Binder variants against a Bacillaceae sigma-70 family RNA polymerase sigma factor

The surface that the binder covers is mostly helical, with some adjoining loop, and it mixes exposed hydrophobic side chains with acidic and basic ones. It belongs to a sigma-70 family RNA polymerase sigma factor from Bacillaceae. The binder is a 74-residue minibinder that meets this surface with its second and third helices. All the structures and outcomes described here are computed, and none has been measured in an experiment.

Target sequence: MKGLNKYEQAYKLETEGGVTRFLEDVTKLQEARFYAADLAISDLLIDFDIAMKRALTERQRQVIQLSYFKDMKQSAVAEALGLTQQTVQEHRKKAIKNIAAYHAEEIVKVGDDE

Starting binder sequence: MTYMERELLKAISILEELGSEEAKAYKRLAKKVLELYREYAAEGITMEEYMDIEDYLAFVQNAVERLQAKKAAQ

Here is the predicted structure of the unmutated complex.
Amino acid sequence: MKGLNKYEQAYKLETEGGVTRFLEDVTKLQEARFYAADLAISDLLIDFDIAMKRALTERQRQVIQLSYFKDMKQSAVAEALGLTQQTVQEHRKKAIKNIAAYHAEEIVKVGDDE
Amino acid sequence: MTYMERELLKAISILEELGSEEAKAYKRLAKKVLELYREYAAEGITMEEYMDIEDYLAFVQNAVERLQAKKAAQ
């Protein structure tokens, strides 16, 4: 997979586990981008934002934004969105699956030219 | 043409003229930011989305300024 930056390879974003690891680290990545002016981190974050816009419903995007980018507990996310915690969990799980599926298709388009 | 589009296209044009490998990398990034902005704008951009794009634009603009200064010093 030539041309992928080291972060994309490290996270394995085509898998649900990889997307989960990325989301758990996202605030640390944002801090690293800010202090290091890192092009590879910026590219990773922009690509992930594109994936979220393309792969998620608005509600799924809201749940991911509050849960990981704002680092809110599931109960607080549920209260903010007027949902049950179970519904928040269902949206989160579906979002992670959809993001992973998006990346799996993007890898086919980019990486299989070798 | 919106402010964000004008500024991103301006940065892309400058990066193309600079032509270094680093400039090419930032040009690719700026094109991704423009693509993301346009997708946001097509469905009514939110304040949070706009602020994210503005932060990415600032990142690109800082790189353009640095690379222009580097070339001028050669």

Each variant makes one edit to the binder and is compared with the parent sequence, meaning the best design so far. An edit is carried forward only if it improves on that parent.

Y56M, in the binder's third helix, is predicted to be harmful. The parent's Tyr56 rests against target Ile46 and forms a hydrogen bond with target Asp49. Methionine keeps the Ile46 contact, and binder Lys32 now touches Ile46 too, but the bond to Asp49 is gone. Losing that polar partner is the likely cost.

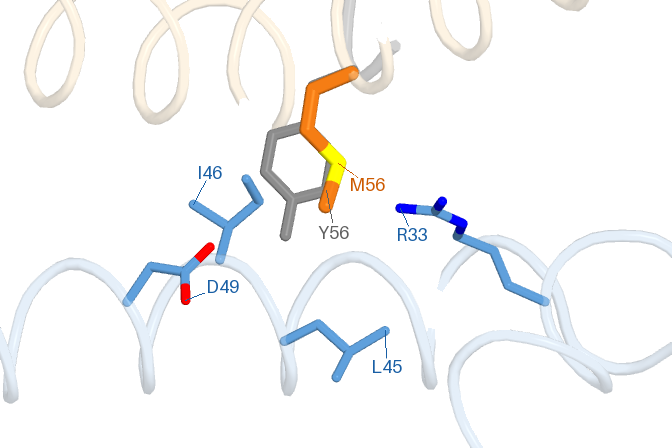
Y56M is shown with the old side chain in gray, the new one in orange, and target Arg33, Leu45, Ile46 and Asp49 in blue. In every panel, a dashed line is a polar contact in that particular model; only those that persist from model to model count as bonds in the text.

With Y40D, in the second helix, predicted affinity falls steeply. Binder Tyr40 lies against target Lys53, whereas the aspartate variant cannot be placed on the target with any confidence. An acid might seem a good match for lysine, but aspartate offers little nonpolar surface and may be repelled by nearby target Asp49.

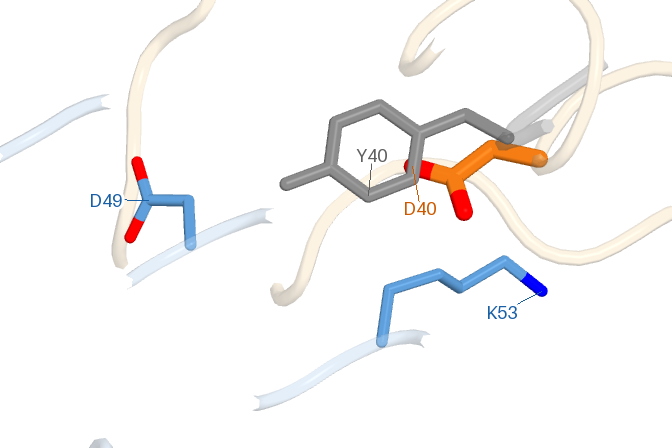
Y40D is shown beside target Asp49 and Lys53.

D55E, in the third helix, is predicted to be harmless but brings no gain. Either acid forms a salt bridge with target Arg33, whose flexible side chain can presumably accommodate the extra length. The bridge from binder Glu48 to target Lys70 disappears without an evident penalty. The parent sequence keeps Asp55.

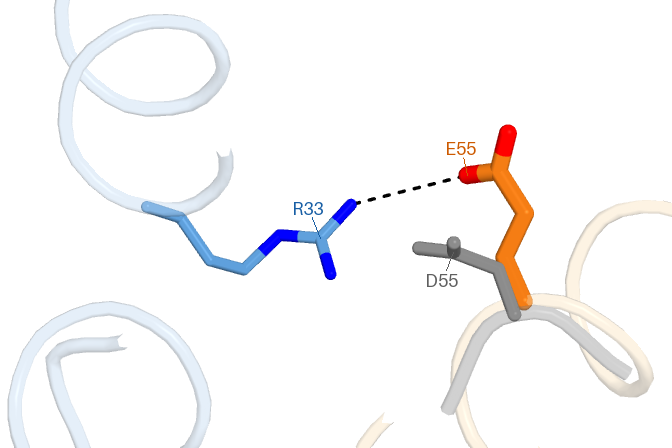
D55E is shown with target Arg33.

K32V, in the second helix, is computed to be strongly unfavorable. Binder Lys32 forms salt bridges with target Asp43 and Asp47 and also lies against the latter. Valine is short, branched and uncharged, so it cannot supply those bridges, and the variant has no reliable modelled binding position.

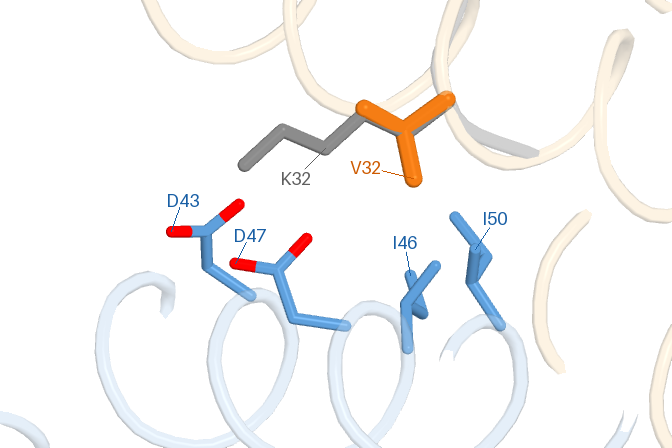
K32V is laid onto the parent's pose, with target Asp43, Ile46, Asp47 and Ile50.

Predicted affinity falls sharply with K32S as well. Again the parent's bridges from Lys32 give way to a complex that cannot be modelled confidently. Since a small polar residue fares as poorly as a hydrophobic one, the inference is that this acidic patch of the target calls for lysine's reach and positive charge.

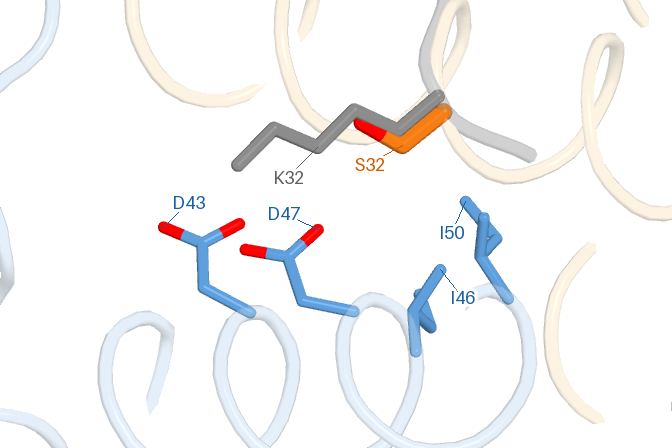
K32S is shown with target Asp43, Ile46, Asp47 and Ile50.

L36F, one turn further along the second helix, is predicted to be very harmful. Binder Leu36 sits against target Asp49 and Ile50, while phenylalanine touches target Ile50 and Lys53. Binder Glu48 loses its bridge to target Lys70, and binder Asp52 is no longer close to the like charge of target Asp49. The rigid ring may fit poorly here and shift the surrounding interface.

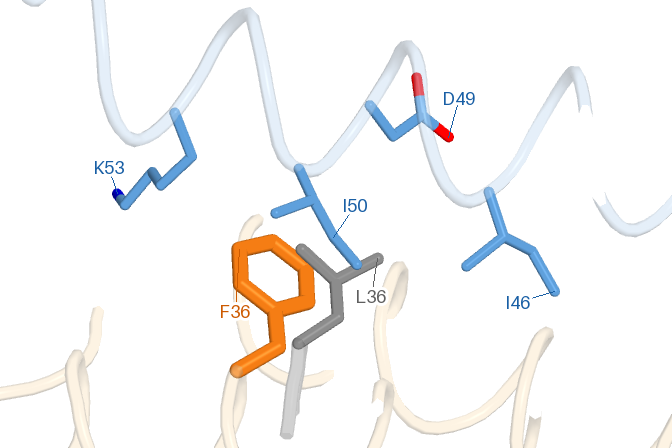
L36F is shown among target Ile46, Asp49, Ile50 and Lys53.

L36M is also computed to be strongly unfavorable. Methionine keeps leucine's contact with target Asp49 but trades target Ile50 for Ile46, and binder Phe59 loses touch with target Ser42. Hydrophobicity alone therefore seems insufficient at this position, and leucine's compact, branched shape probably matters.

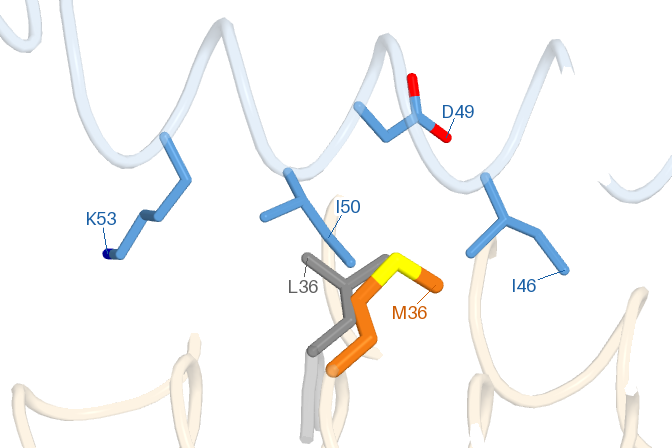
L36M is shown among target Ile46, Asp49, Ile50 and Lys53.

With Y56R, predicted affinity rises. Arginine keeps tyrosine's contact with target Ile46 and replaces the hydrogen bond to target Asp49 with a salt bridge. It comes close to the like charge of target Arg33, but binder Asp52 gains a bridge to that residue, which may offset the repulsion. Binder Lys32 and Leu36 also pick up contacts with Ile46, while binder Leu29 loses target Asp43. Taken with the methionine variant, this suggests that position 56 does best when it both covers Ile46 and pairs with Asp49. Y56R joins the parent sequence.

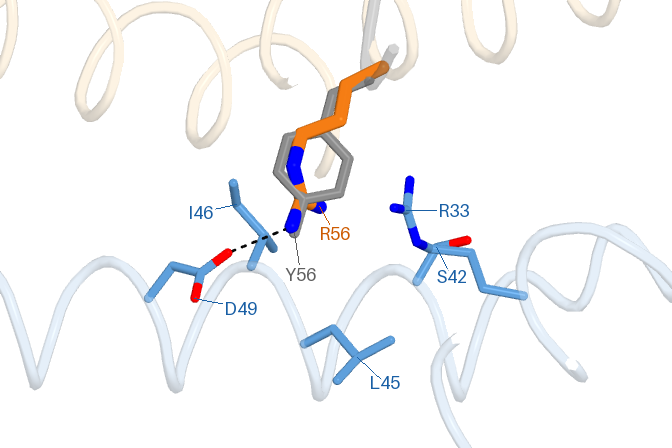
Y56R is shown with target Arg33, Ser42, Leu45, Ile46 and Asp49.

E48W, in the third helix, is predicted to be harmful. Binder Glu48 forms a salt bridge with target Lys70, whereas tryptophan only leans on that loop residue, and the bridge from binder Asp52 to target Arg33 also goes. Lost charge pairing is a plausible cause, though an incomplete one, because the Lys70 bridge vanishes in D55E at no apparent cost.

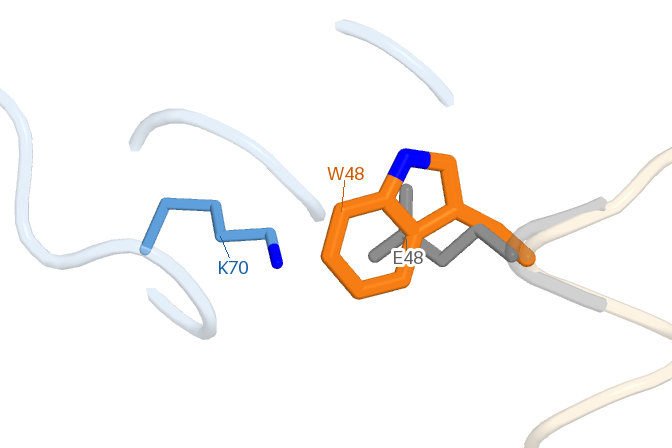
E48W is shown beside target Lys70.

For E39R, in the second helix, predicted affinity falls a long way. Binder Glu39 lies along target Lys53 and Arg54 and forms a salt bridge with Arg54. Arginine touches the same residues but puts a positive charge beside them. Repulsion probably dominates, despite a new contact between binder Glu35 and target Ile50.

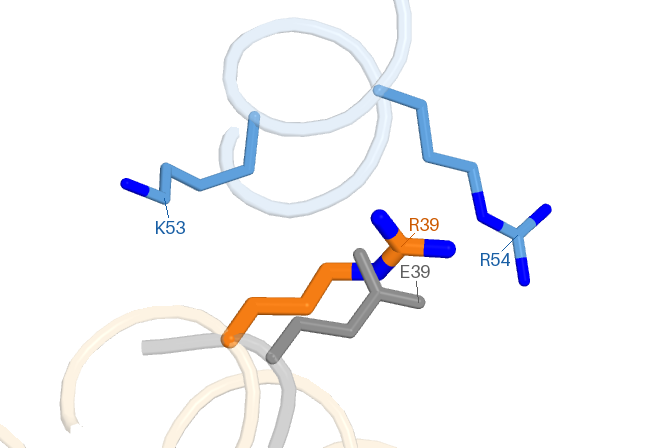
E39R is shown with target Lys53 and Arg54.

L36W is computed to be unfavorable. In the current parent, Leu36 touches target Ile46, Asp49, Ile50 and Lys53. Tryptophan keeps the isoleucine contacts and hydrogen bonds to Asp49. Binder Tyr40 also gains a hydrogen bond to Asp49, and binder Glu35 reaches Ile50. However, binder Leu29 comes away from target Ser42 and Ile46, and binder Glu49 loses a bridge to target Arg61. The large ring seems to gain local contacts at the expense of the fit further away.

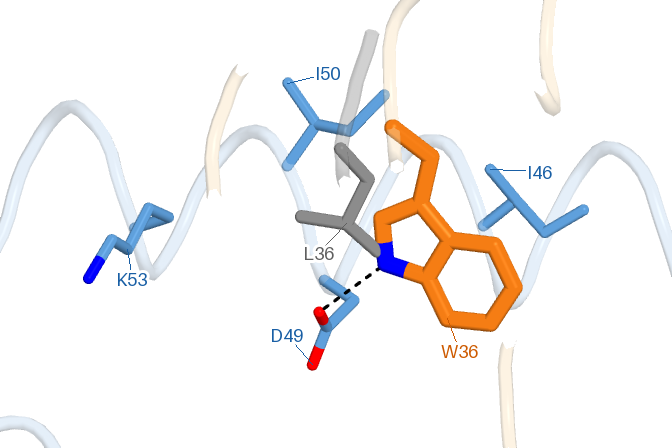
L36W is shown among target Ile46, Asp49, Ile50 and Lys53.

E39L is predicted to be helpful. Leucine gives up glutamate's salt bridge to target Arg54 but still lies against both Lys53 and Arg54. Lysine and arginine have long hydrocarbon stems beneath their charged tips, and covering these may be worth more than a salt bridge exposed to water. Elsewhere, binder Glu35 gains contact with target Ile50, binder Glu43 takes over from Glu49 as the partner of target Arg61, and binder Asp52 loses its bridge to target Arg33. The parent sequence now carries Y56R and E39L.

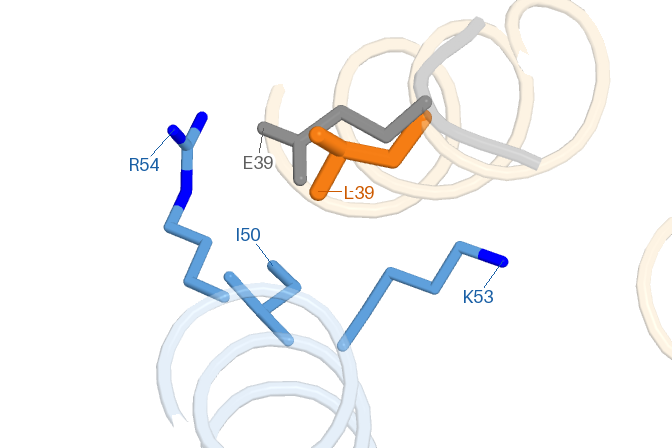
E39L is shown with target Ile50, Lys53 and Arg54.

Predicted affinity falls with the binder edit L39F. Phenylalanine touches target Lys53 and Arg54 just as leucine does, and binder Lys32 adds a contact with target Ile50. The contacts do not explain the decline, although a flat ring may match this surface less closely.

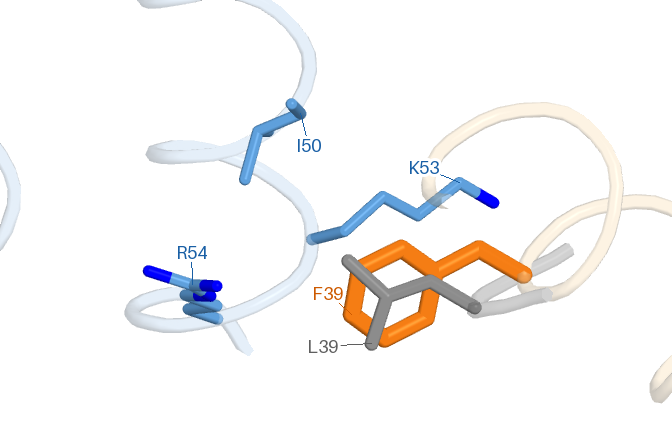
Binder L39F is shown with target Ile50, Lys53 and Arg54.

Y40Q is computed to be neutral. Glutamine takes over tyrosine's contact with target Lys53, and binder Asp52 regains its bridge to target Arg33. The aromatic ring thus appears dispensable, which points to aspartate itself as the trouble in Y40D. With no improvement, the parent keeps Tyr40.

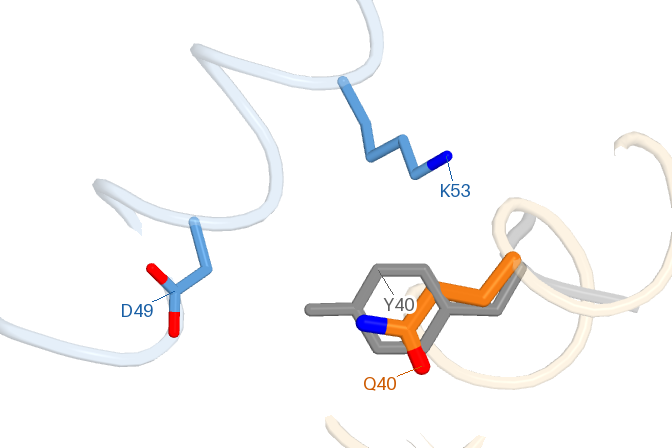
Y40Q is shown beside target Asp49 and Lys53.

L29Y, in the second helix, is computed to be favorable. In this parent, binder Leu29 reaches only target Leu39 and Ser42. Tyrosine keeps those contacts and extends to target Asp43 and Ile46, which leucine touches in the starting design but no longer does here. The longer aromatic side chain probably fills this space more completely. L29Y is carried forward with Y56R and E39L.

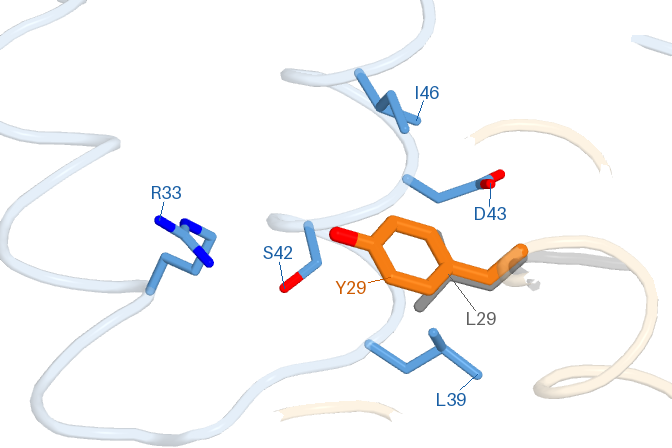
L29Y is shown with target Arg33, Leu39, Ser42, Asp43 and Ile46.

With Y40V, predicted affinity stays about level. Valine, like tyrosine, rests on target Lys53, and binder Glu49 gains a salt bridge to that lysine. Uncharged residues of quite different shapes are tolerated here, so aspartate's charge is a likelier problem than its small size, although it is tested on an earlier parent. The edit is not kept.

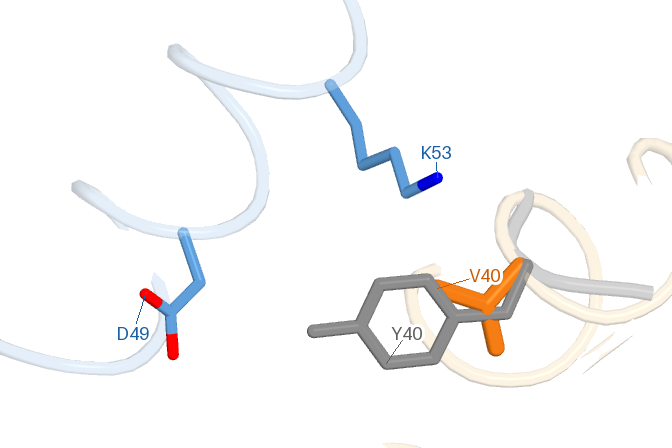
Y40V is shown beside target Asp49 and Lys53.

The binder edit L39V is predicted to be very harmful. Leucine spans target Lys53 and Arg54, but valine, one carbon shorter, reaches only Lys53. Binder Glu49 gains a bridge to Lys53, while binder Glu48 loses its bridge to target Lys70. The position seems to need enough length to cover Arg54 as well as nonpolar character.

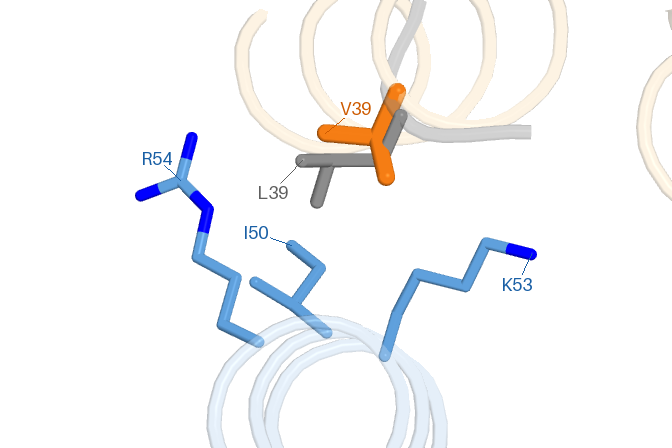
Binder L39V is shown with target Ile50, Lys53 and Arg54.

Y26F, early in the second helix, is predicted to be harmless, with no advantage over the parent. Either ring rests on target Leu39, which suggests that the hydroxyl group adds little to this hydrophobic contact. Binder Tyr26 stays.

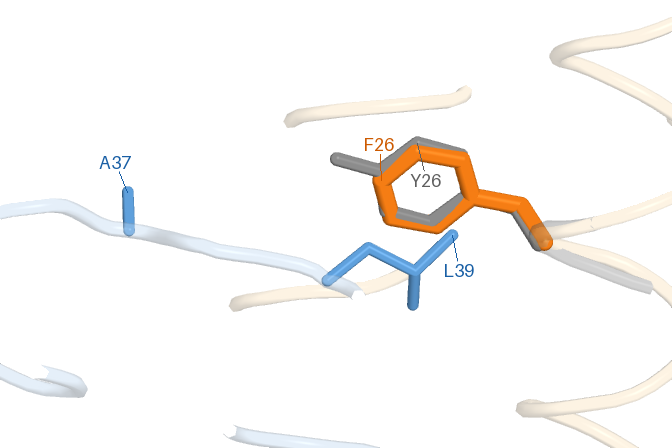
Y26F is shown with target Ala37 and Leu39.

The best design overall carries L29Y, E39L and Y56R. Its predicted affinity is far above that of the starting design, and its interface is modelled with confidence.

Final binder sequence: MTYMERELLKAISILEELGSEEAKAYKRYAKKVLELYRLYAAEGITMEEYMDIEDRLAFVQNAVERLQAKKAAQ

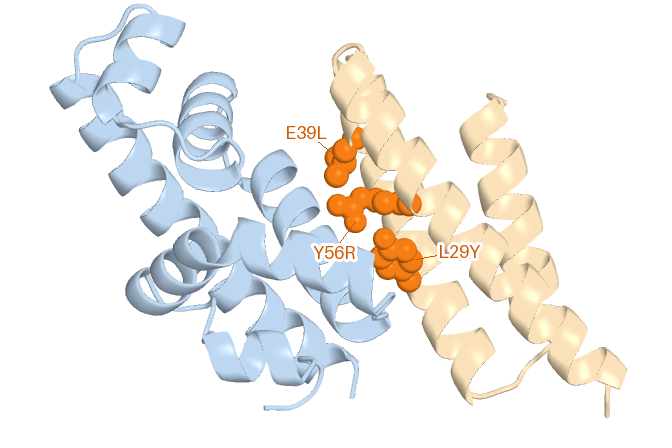
The whole final complex is shown with the target in pale blue, the binder in pale orange, and the side chains that differ from the start as orange spheres.

The predictions favor a binder that covers the target's hydrophobic strip of Leu39, Ile46 and Ile50 while pairing with the acids beside it. On the binder, that means lysine at position 32 for target Asp43 and Asp47, and arginine at 56 to cover Ile46 and bridge to target Asp49. Tyrosine is preferred to leucine at binder position 29. Leucine is the best residue tried both at 36, in the middle of the interface, and at 39, where it lies across target Lys53 and Arg54.

Other binder positions allow more freedom in the predictions: tyrosine or phenylalanine at 26, either acid at 55, and tyrosine, glutamine or valine at 40. The predictions weigh against short uncharged residues at 32, aromatics or methionine at 36, aspartate at 40, tryptophan in place of glutamate at 48, and methionine at 56. At binder position 39 they disfavor phenylalanine and, more strongly, a positive charge or a side chain too short to reach target Arg54.